# Fitting a nanobody to a bacterial EthD domain-containing protein

This site on a bacterial EthD domain-containing protein poses two chemical problems. Its helices expose greasy side chains that need covering, while a neighbouring strand offers backbone groups that need precisely placed hydrogen-bond partners.

Target: MTEVKGFKHVGLLTKKKDQSFDDFVEHWKEIHTAITLKLPGLRAYVLNPIDRRVYPDSPIDGFSELWFDSLEDAVAAFDSPIGKAAFIDVPNFVDTVAVTYVTEIKKL

Starting nanobody: EVQLVESGGGVVQPGGSLRLSCAASGFSLFFNFNYWYRQAAGIERELIAAIAPAGSTSYVDSVKGRFTISRDNSENTMYLQMNSLRAEDTGLYYCARSFIWSRDEPDPEDMLSWGQGTLVTVSS

Predicted structure:
Amino acid sequence: MTEVKGFKHVGLLTKKKDQSFDDFVEHWKEIHTAITLKLPGLRAYVLNPIDRRVYPDSPIDGFSELWFDSLEDAVAAFDSPIGKAAFIDVPNFVDTVAVTYVTEIKKL
Amino acid sequence: EVQLVESGGGVVQPGGSLRLSCAASGFSLFFNFNYWYRQAAGIERELIAAIAPAGSTSYVDSVKGRFTISRDNSENTMYLQMNSLRAEDTGLYYCARSFIWSRDEPDPEDMLSWGQGTLVTVSS
């Protein structure tokens, strides 16, 4: 891997079964984001709700991207009071999240 | 190599205490969702406790107030402190890890790895 810059947290989300997709996105966009934007060391935060027109029965409802400068910075962020508050909010709009960490290889 | 190794099981009287350990090697516990399961004879494994990367914990109702899950990141080890043990707590205790968090009970088939189990026997 060449041109690696920082450390990215990716979460693949499914919404709560009884929650509408619009309510899932609204909670994520407004309520959860207000907490997550306060994470120490967070460089960028992108929300990717799926476009359900292609696969209306998709098992994935969206994915999050959170950039940090390093693994150590990400650890500090999630272990902080804000990181704990963000995780406490997750059950309010999420049924499952699969978490991974990636290196980004940008071609353009 | 990725391994989880449980220890600390044994025979105790009702009302007694035990502390189980789950030592991890080949990976760091910090970024994992970690679980304790138990299996009584003749039934499927049941979730009893979970700890998330940020340290949030959850428990099934039957153990709340009696069991405490914890983690020591410097020792790369997870613990289950079991107090006020009852006969129905008898079973094999397994630790497990996943990259998937679930609001409800996690699917055992989503676990990346399991320990071998440590036996807890509560008898008079």

All structures and binding effects here come from computation, not experiment. Numbering is sequential along each chain and follows no antibody scheme. Each mutant is built from and compared with the incumbent, the best design so far, and every replacement is in the nanobody.

## Phe30Leu + Trp101Tyr

Phe30Leu + Trp101Tyr is predicted to diminish binding greatly. In the incumbent, CDR1's Phe30 touches target Val75, while CDR3's Trp101 covers target Phe87, Val90, Pro91, Val94 and Val97 and pairs with Val97's backbone. Smaller side chains plausibly cover less, but the mutant cannot be placed reliably, so its contacts are unknown.

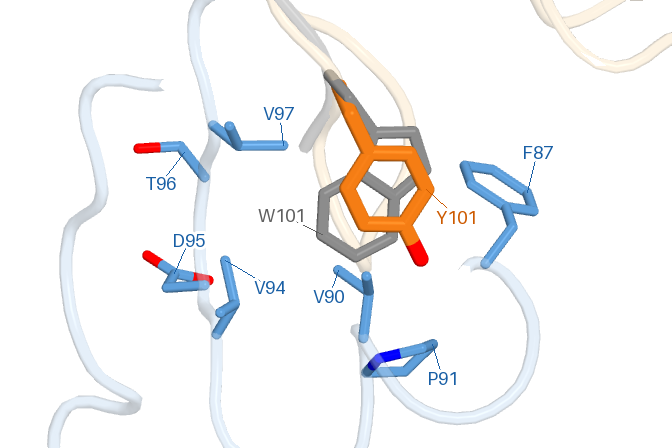
Trp101Tyr, with the old side chain gray, the new one orange, and target residues including Phe87, Pro91 and Val97 blue. In every panel, a dashed line is a polar contact in that particular model; the description keeps to bonds found in a majority of the models.

## Pro53Arg

Pro53Arg leaves the modelled interaction about the same. This CDR2 proline has no consistent partner, whereas arginine hydrogen-bonds to target His9 and Tyr101 and lies against Phe78. The cost of stripping water from its charge may offset those gains. The incumbent stays.

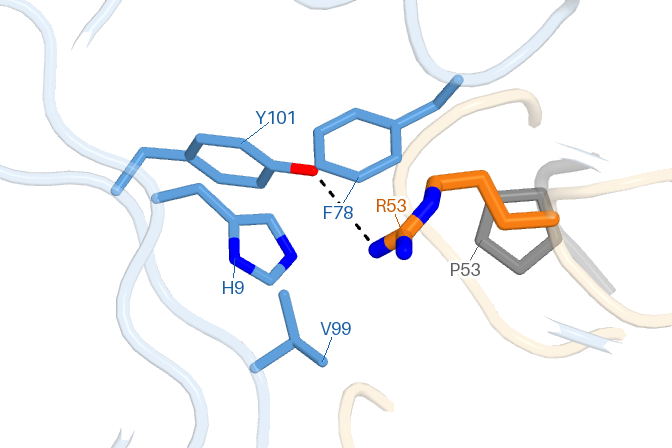
Pro53Arg beside target His9, Phe78 and Tyr101.

## Ser56Leu

Ser56Leu is predicted to boost binding. In CDR2, serine reaches only target Phe87, but leucine also meets Lys84 and Ile88, probably burying more of the helix's nonpolar surface. Binder Phe31 gains contact with target Phe7 too. This mutant becomes the incumbent.

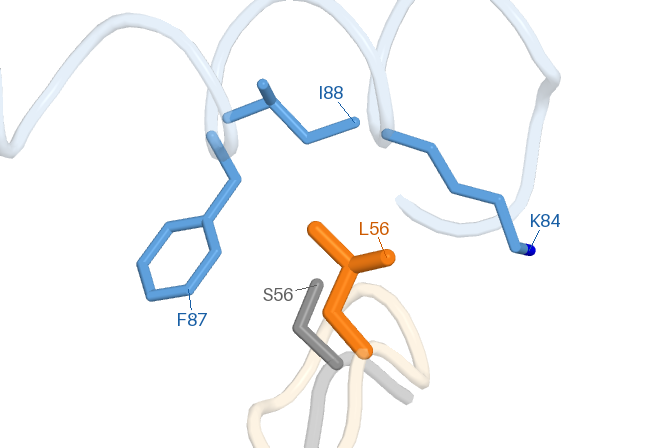
Ser56Leu with target Lys84, Phe87 and Ile88.

## Pro53Arg + Ala54Gly

With Pro53Arg + Ala54Gly, the modelled interaction gets stronger, and both are kept. Arginine again engages target His9, Tyr101 and Phe78, where proline only grazed Asp79. Glycine gives up alanine's backbone hydrogen bond to target Lys84. Its flexibility may help arginine settle, but it is never introduced alone, and binder Leu56 has also arrived since the earlier arginine mutant.

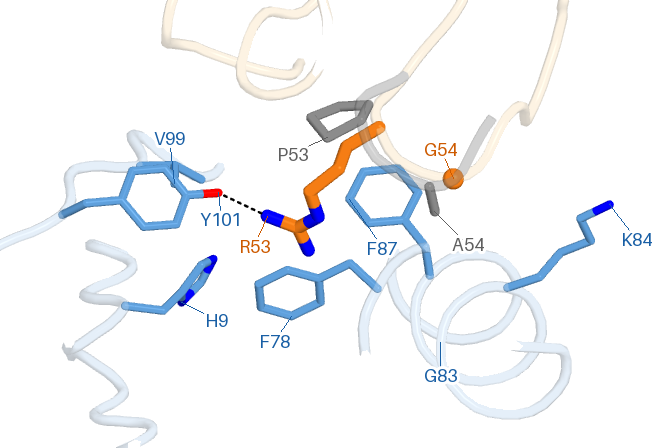
Pro53Arg + Ala54Gly near target His9, Phe78, Lys84 and Tyr101.

## Ser102Tyr + Asp104Arg

Ser102Tyr + Asp104Arg, both in CDR3, is predicted to be harmful. Tyrosine rests on target Thr96, which serine only brushed, and arginine removes a negative charge near target Asp95 without finding a partner. Neither explains the decline. Losses elsewhere might: binder Phe31, Phe33 and Arg53 lose their respective links to target Phe7, Val99 and Tyr101.

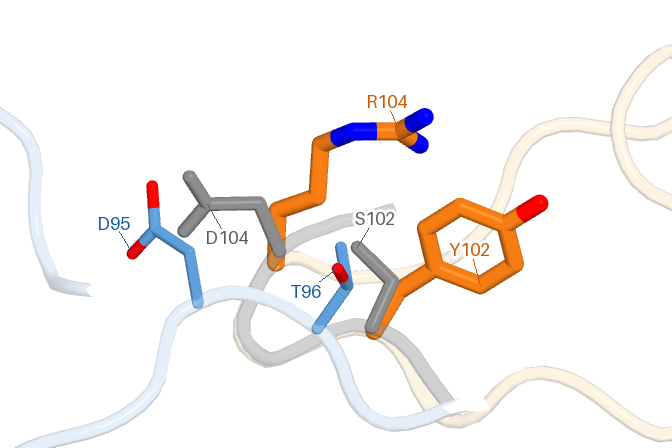
Ser102Tyr + Asp104Arg beside target Asp95 and Thr96.

## Phe33Ile

Phe33Ile is predicted to diminish binding. The CDR1 ring spans target Phe87 on a helix and Val99 on the strand, while isoleucine holds neither, presumably because it is too short. Binder Arg53 also loses its hydrogen bond to target Tyr101.

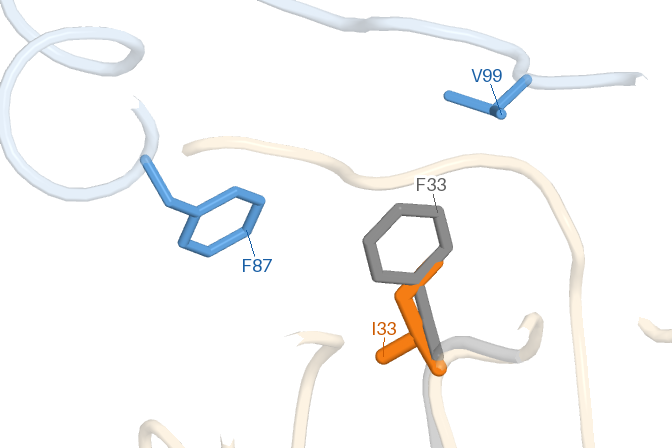
Phe33Ile with target Phe87 and Val99.

## Phe31Tyr

The modelled interaction gets weaker with Phe31Tyr. This CDR1 phenylalanine sits among target Phe7, Leu71, Val75 and Tyr101, but tyrosine keeps only Leu71 and Val75, suggesting that its hydroxyl fits poorly there. Binder Arg53 gains packing against target His9 but loses its bond to Tyr101.

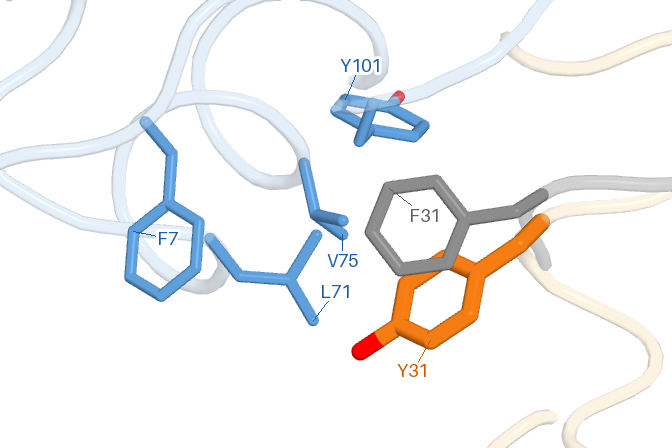
Phe31Tyr among target Phe7, Leu71, Val75 and Tyr101.

## Leu56Ser + Phe99Ile

Leu56Ser + Phe99Ile is predicted to be very harmful. Serine retains little of leucine's contact with target Phe87. In CDR3, isoleucine preserves the backbone bond to target Val99 but loses the ring's contact with Ala98. Binder Phe31 also leaves target Phe7. Uncompensated loss of packing is a likely cause, though neither replacement can be singled out.

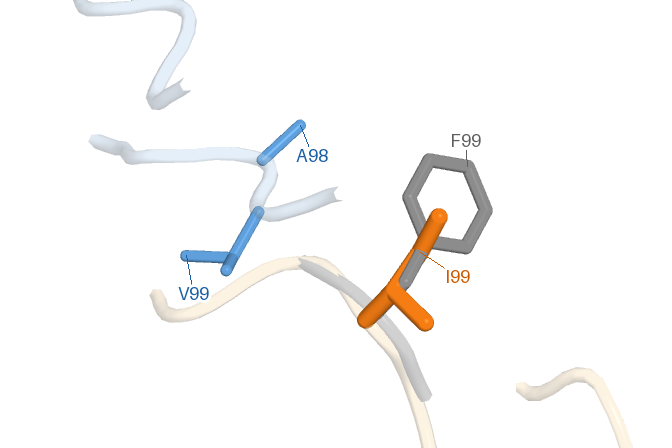
Phe99Ile beside target Ala98 and Val99.

## Ala52Gln

Ala52Gln is predicted to be harmless but brings no gain, so alanine stays. Both side chains touch target Phe87 from CDR2, and the added amide finds no hydrogen-bond partner on the target.

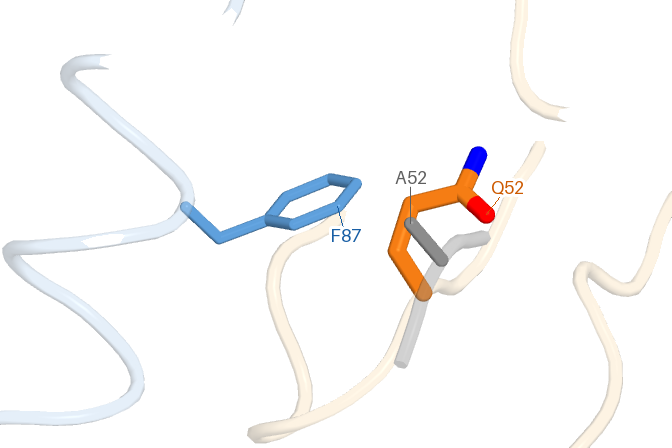
Ala52Gln next to target Phe87.

## Phe33Tyr + Gly54Ile

Phe33Tyr + Gly54Ile makes the modelled interaction much weaker. Tyrosine keeps target Phe87 but loses Val99. Isoleucine leans on target Lys84 and Phe87, where glycine made little contact, yet binder Arg53 loses its bond to target His9, and binder Phe31 leaves target Phe7. Extra bulk at either position may displace the loops.

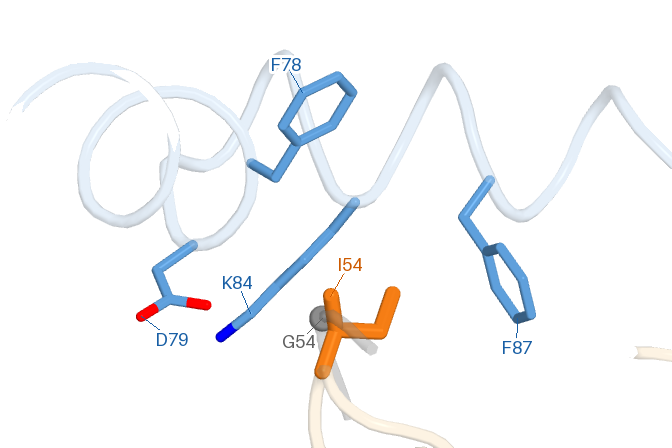
Gly54Ile near target Phe78, Lys84 and Phe87.

## Phe31Ala + Phe99Asn

Phe31Ala + Phe99Asn is predicted to be helpful and gives a new incumbent. Alanine surrenders the ring's hydrophobic contacts and just grazes target Val75. Asparagine loses target Ala98 but keeps the backbone pairing with Val99 and adds a side-chain hydrogen bond to that backbone.

CDR2 adjusts too: Arg53 trades its bond to target Tyr101 for packing against target His9 and Phe87, and binder Gly54 forms a backbone bond with target Phe78. Better seating may outweigh the two lost rings, with the credit belonging to the pair.

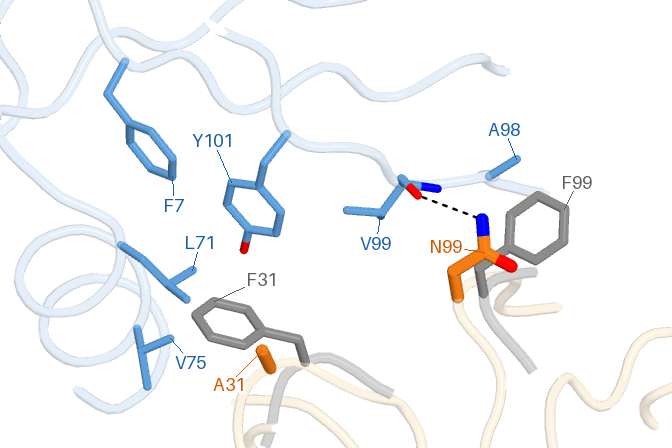
Phe31Ala + Phe99Asn with target Val75, Ala98, Val99 and Tyr101.

## Arg53Leu + Leu56Arg

Arg53Leu + Leu56Arg is predicted to diminish binding sharply. Leucine at 53 cannot hydrogen-bond to target His9 and only skims the rings that arginine lay against. Arginine at 56 keeps target Ile88 and adds Phe87, while binder Trp101 gains target Val94. The contacts point toward position 53, although charge at 56 could also be costly.

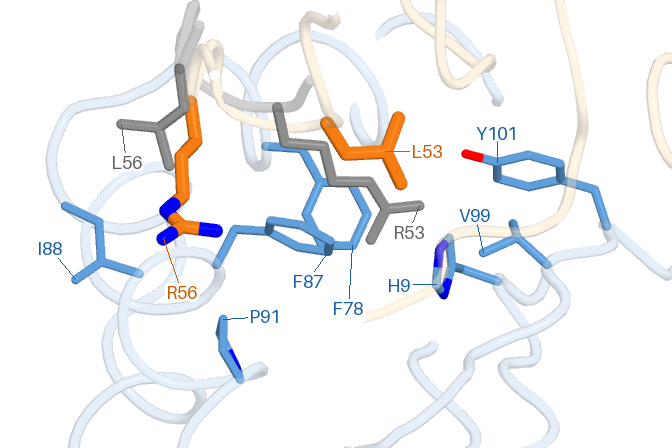
Arg53Leu + Leu56Arg among target His9, Phe78, Phe87 and Ile88.

## Phe33Leu + Gly54Ala

With Phe33Leu + Gly54Ala, the modelled interaction gets far weaker. Leucine loses target Val99 and hardly reaches Phe87. Alanine touches target Lys84 but forfeits the backbone bond to Phe78. Binder Arg53 stops packing against target His9, though binder Trp101 gains target Val94. Both shorter reach and a stiffer loop could contribute.

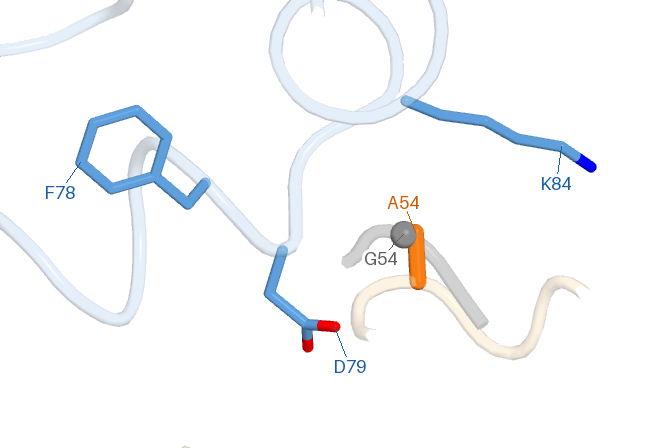
Gly54Ala beside target Phe78, Asp79 and Lys84.

## Phe33Asn + Arg103Gly

Phe33Asn + Arg103Gly is predicted to be severely harmful. Asparagine holds neither target Phe87 nor Val99. In CDR3, glycine keeps the backbone bond to target Asp95 but loses arginine's packing against Lys16, Pro91 and Asp95 and its bond to Pro91's backbone. Binder Gly54 also releases target Phe78. Removing a positive charge near target Lys16 apparently cannot compensate.

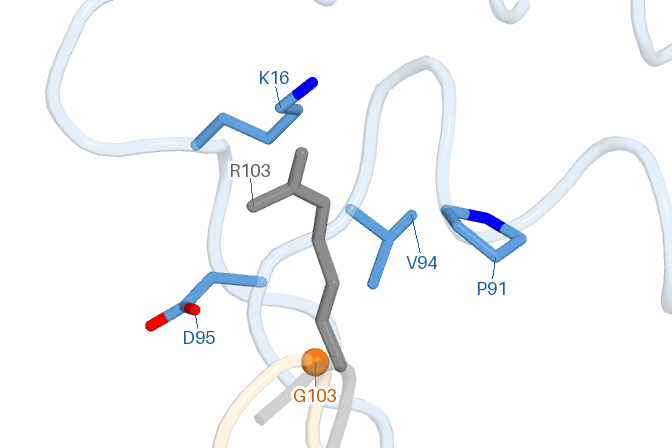
Arg103Gly with target Lys16, Pro91 and Asp95.

## Gly54Ala + Asn99Phe

Gly54Ala + Asn99Phe is predicted to diminish binding. The restored starting residues touch target Lys84 and Ala98, but glycine's bond to target Phe78 and asparagine's side-chain bond to target Val99 disappear. Together, those hydrogen bonds seem worth more than the packing.

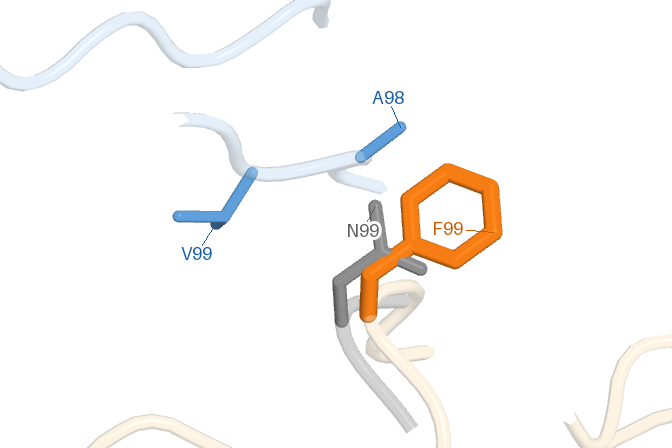
Asn99Phe next to target Ala98 and Val99.

## Arg53Gln

Arg53Gln weakens the modelled interaction. Glutamine keeps target Phe78 and hydrogen-bonds to Tyr101, but loses His9 and Phe87. Arginine's length and flat guanidinium group probably let it bond and pack more extensively.

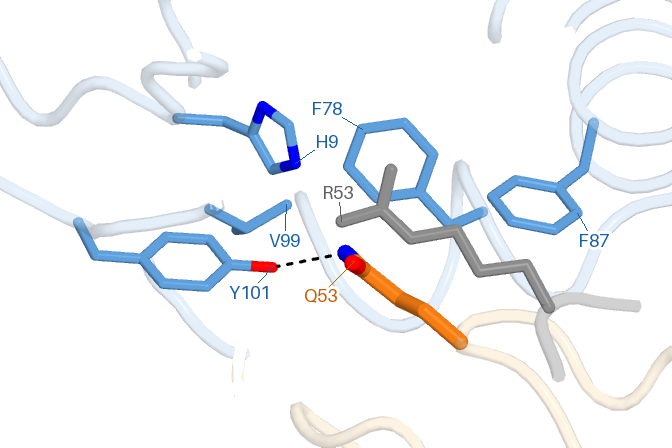
Arg53Gln among target His9, Phe78, Phe87 and Tyr101.

## The resulting design and what this target wants

The best design overall carries Phe31Ala + Pro53Arg + Ala54Gly + Ser56Leu + Phe99Asn. It is predicted to bind far better than the start, with a confidently modelled interface.

Final nanobody: EVQLVESGGGVVQPGGSLRLSCAASGFSLFANFNYWYRQAAGIERELIAAIARGGLTSYVDSVKGRFTISRDNSENTMYLQMNSLRAEDTGLYYCARSNIWSRDEPDPEDMLSWGQGTLVTVSS

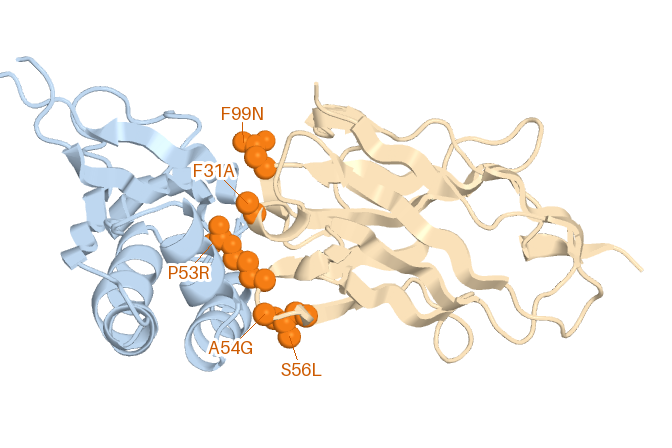
The final complex, with the target pale blue, the binder pale orange and side chains that differ from the start as orange spheres.

The predictions favor hydrophobic cover around target Phe87 and Ile88, supplied by phenylalanine at binder position 33, leucine at 56 and probably tryptophan at 101. They also favor arginine at 53, reaching target His9, together with a flexible glycine at 54.

Along the strand, they favor backbone pairing of binder Asn99, Trp101 and Arg103 with target Val99, Val97 and Asp95. Binder position 31 can be small, at least alongside Asn99, and 52 accepts alanine or glutamine.

They argue against shortening the side chain at 33 or 53, putting tyrosine at 31, adding bulk at 54 or trimming 101 and 103, although the evidence for 54, 99, 101 and 103 comes only from paired replacements. Above all, they favor new contacts that preserve the packing around target Phe87 and the hydrogen bonds to the target's backbone.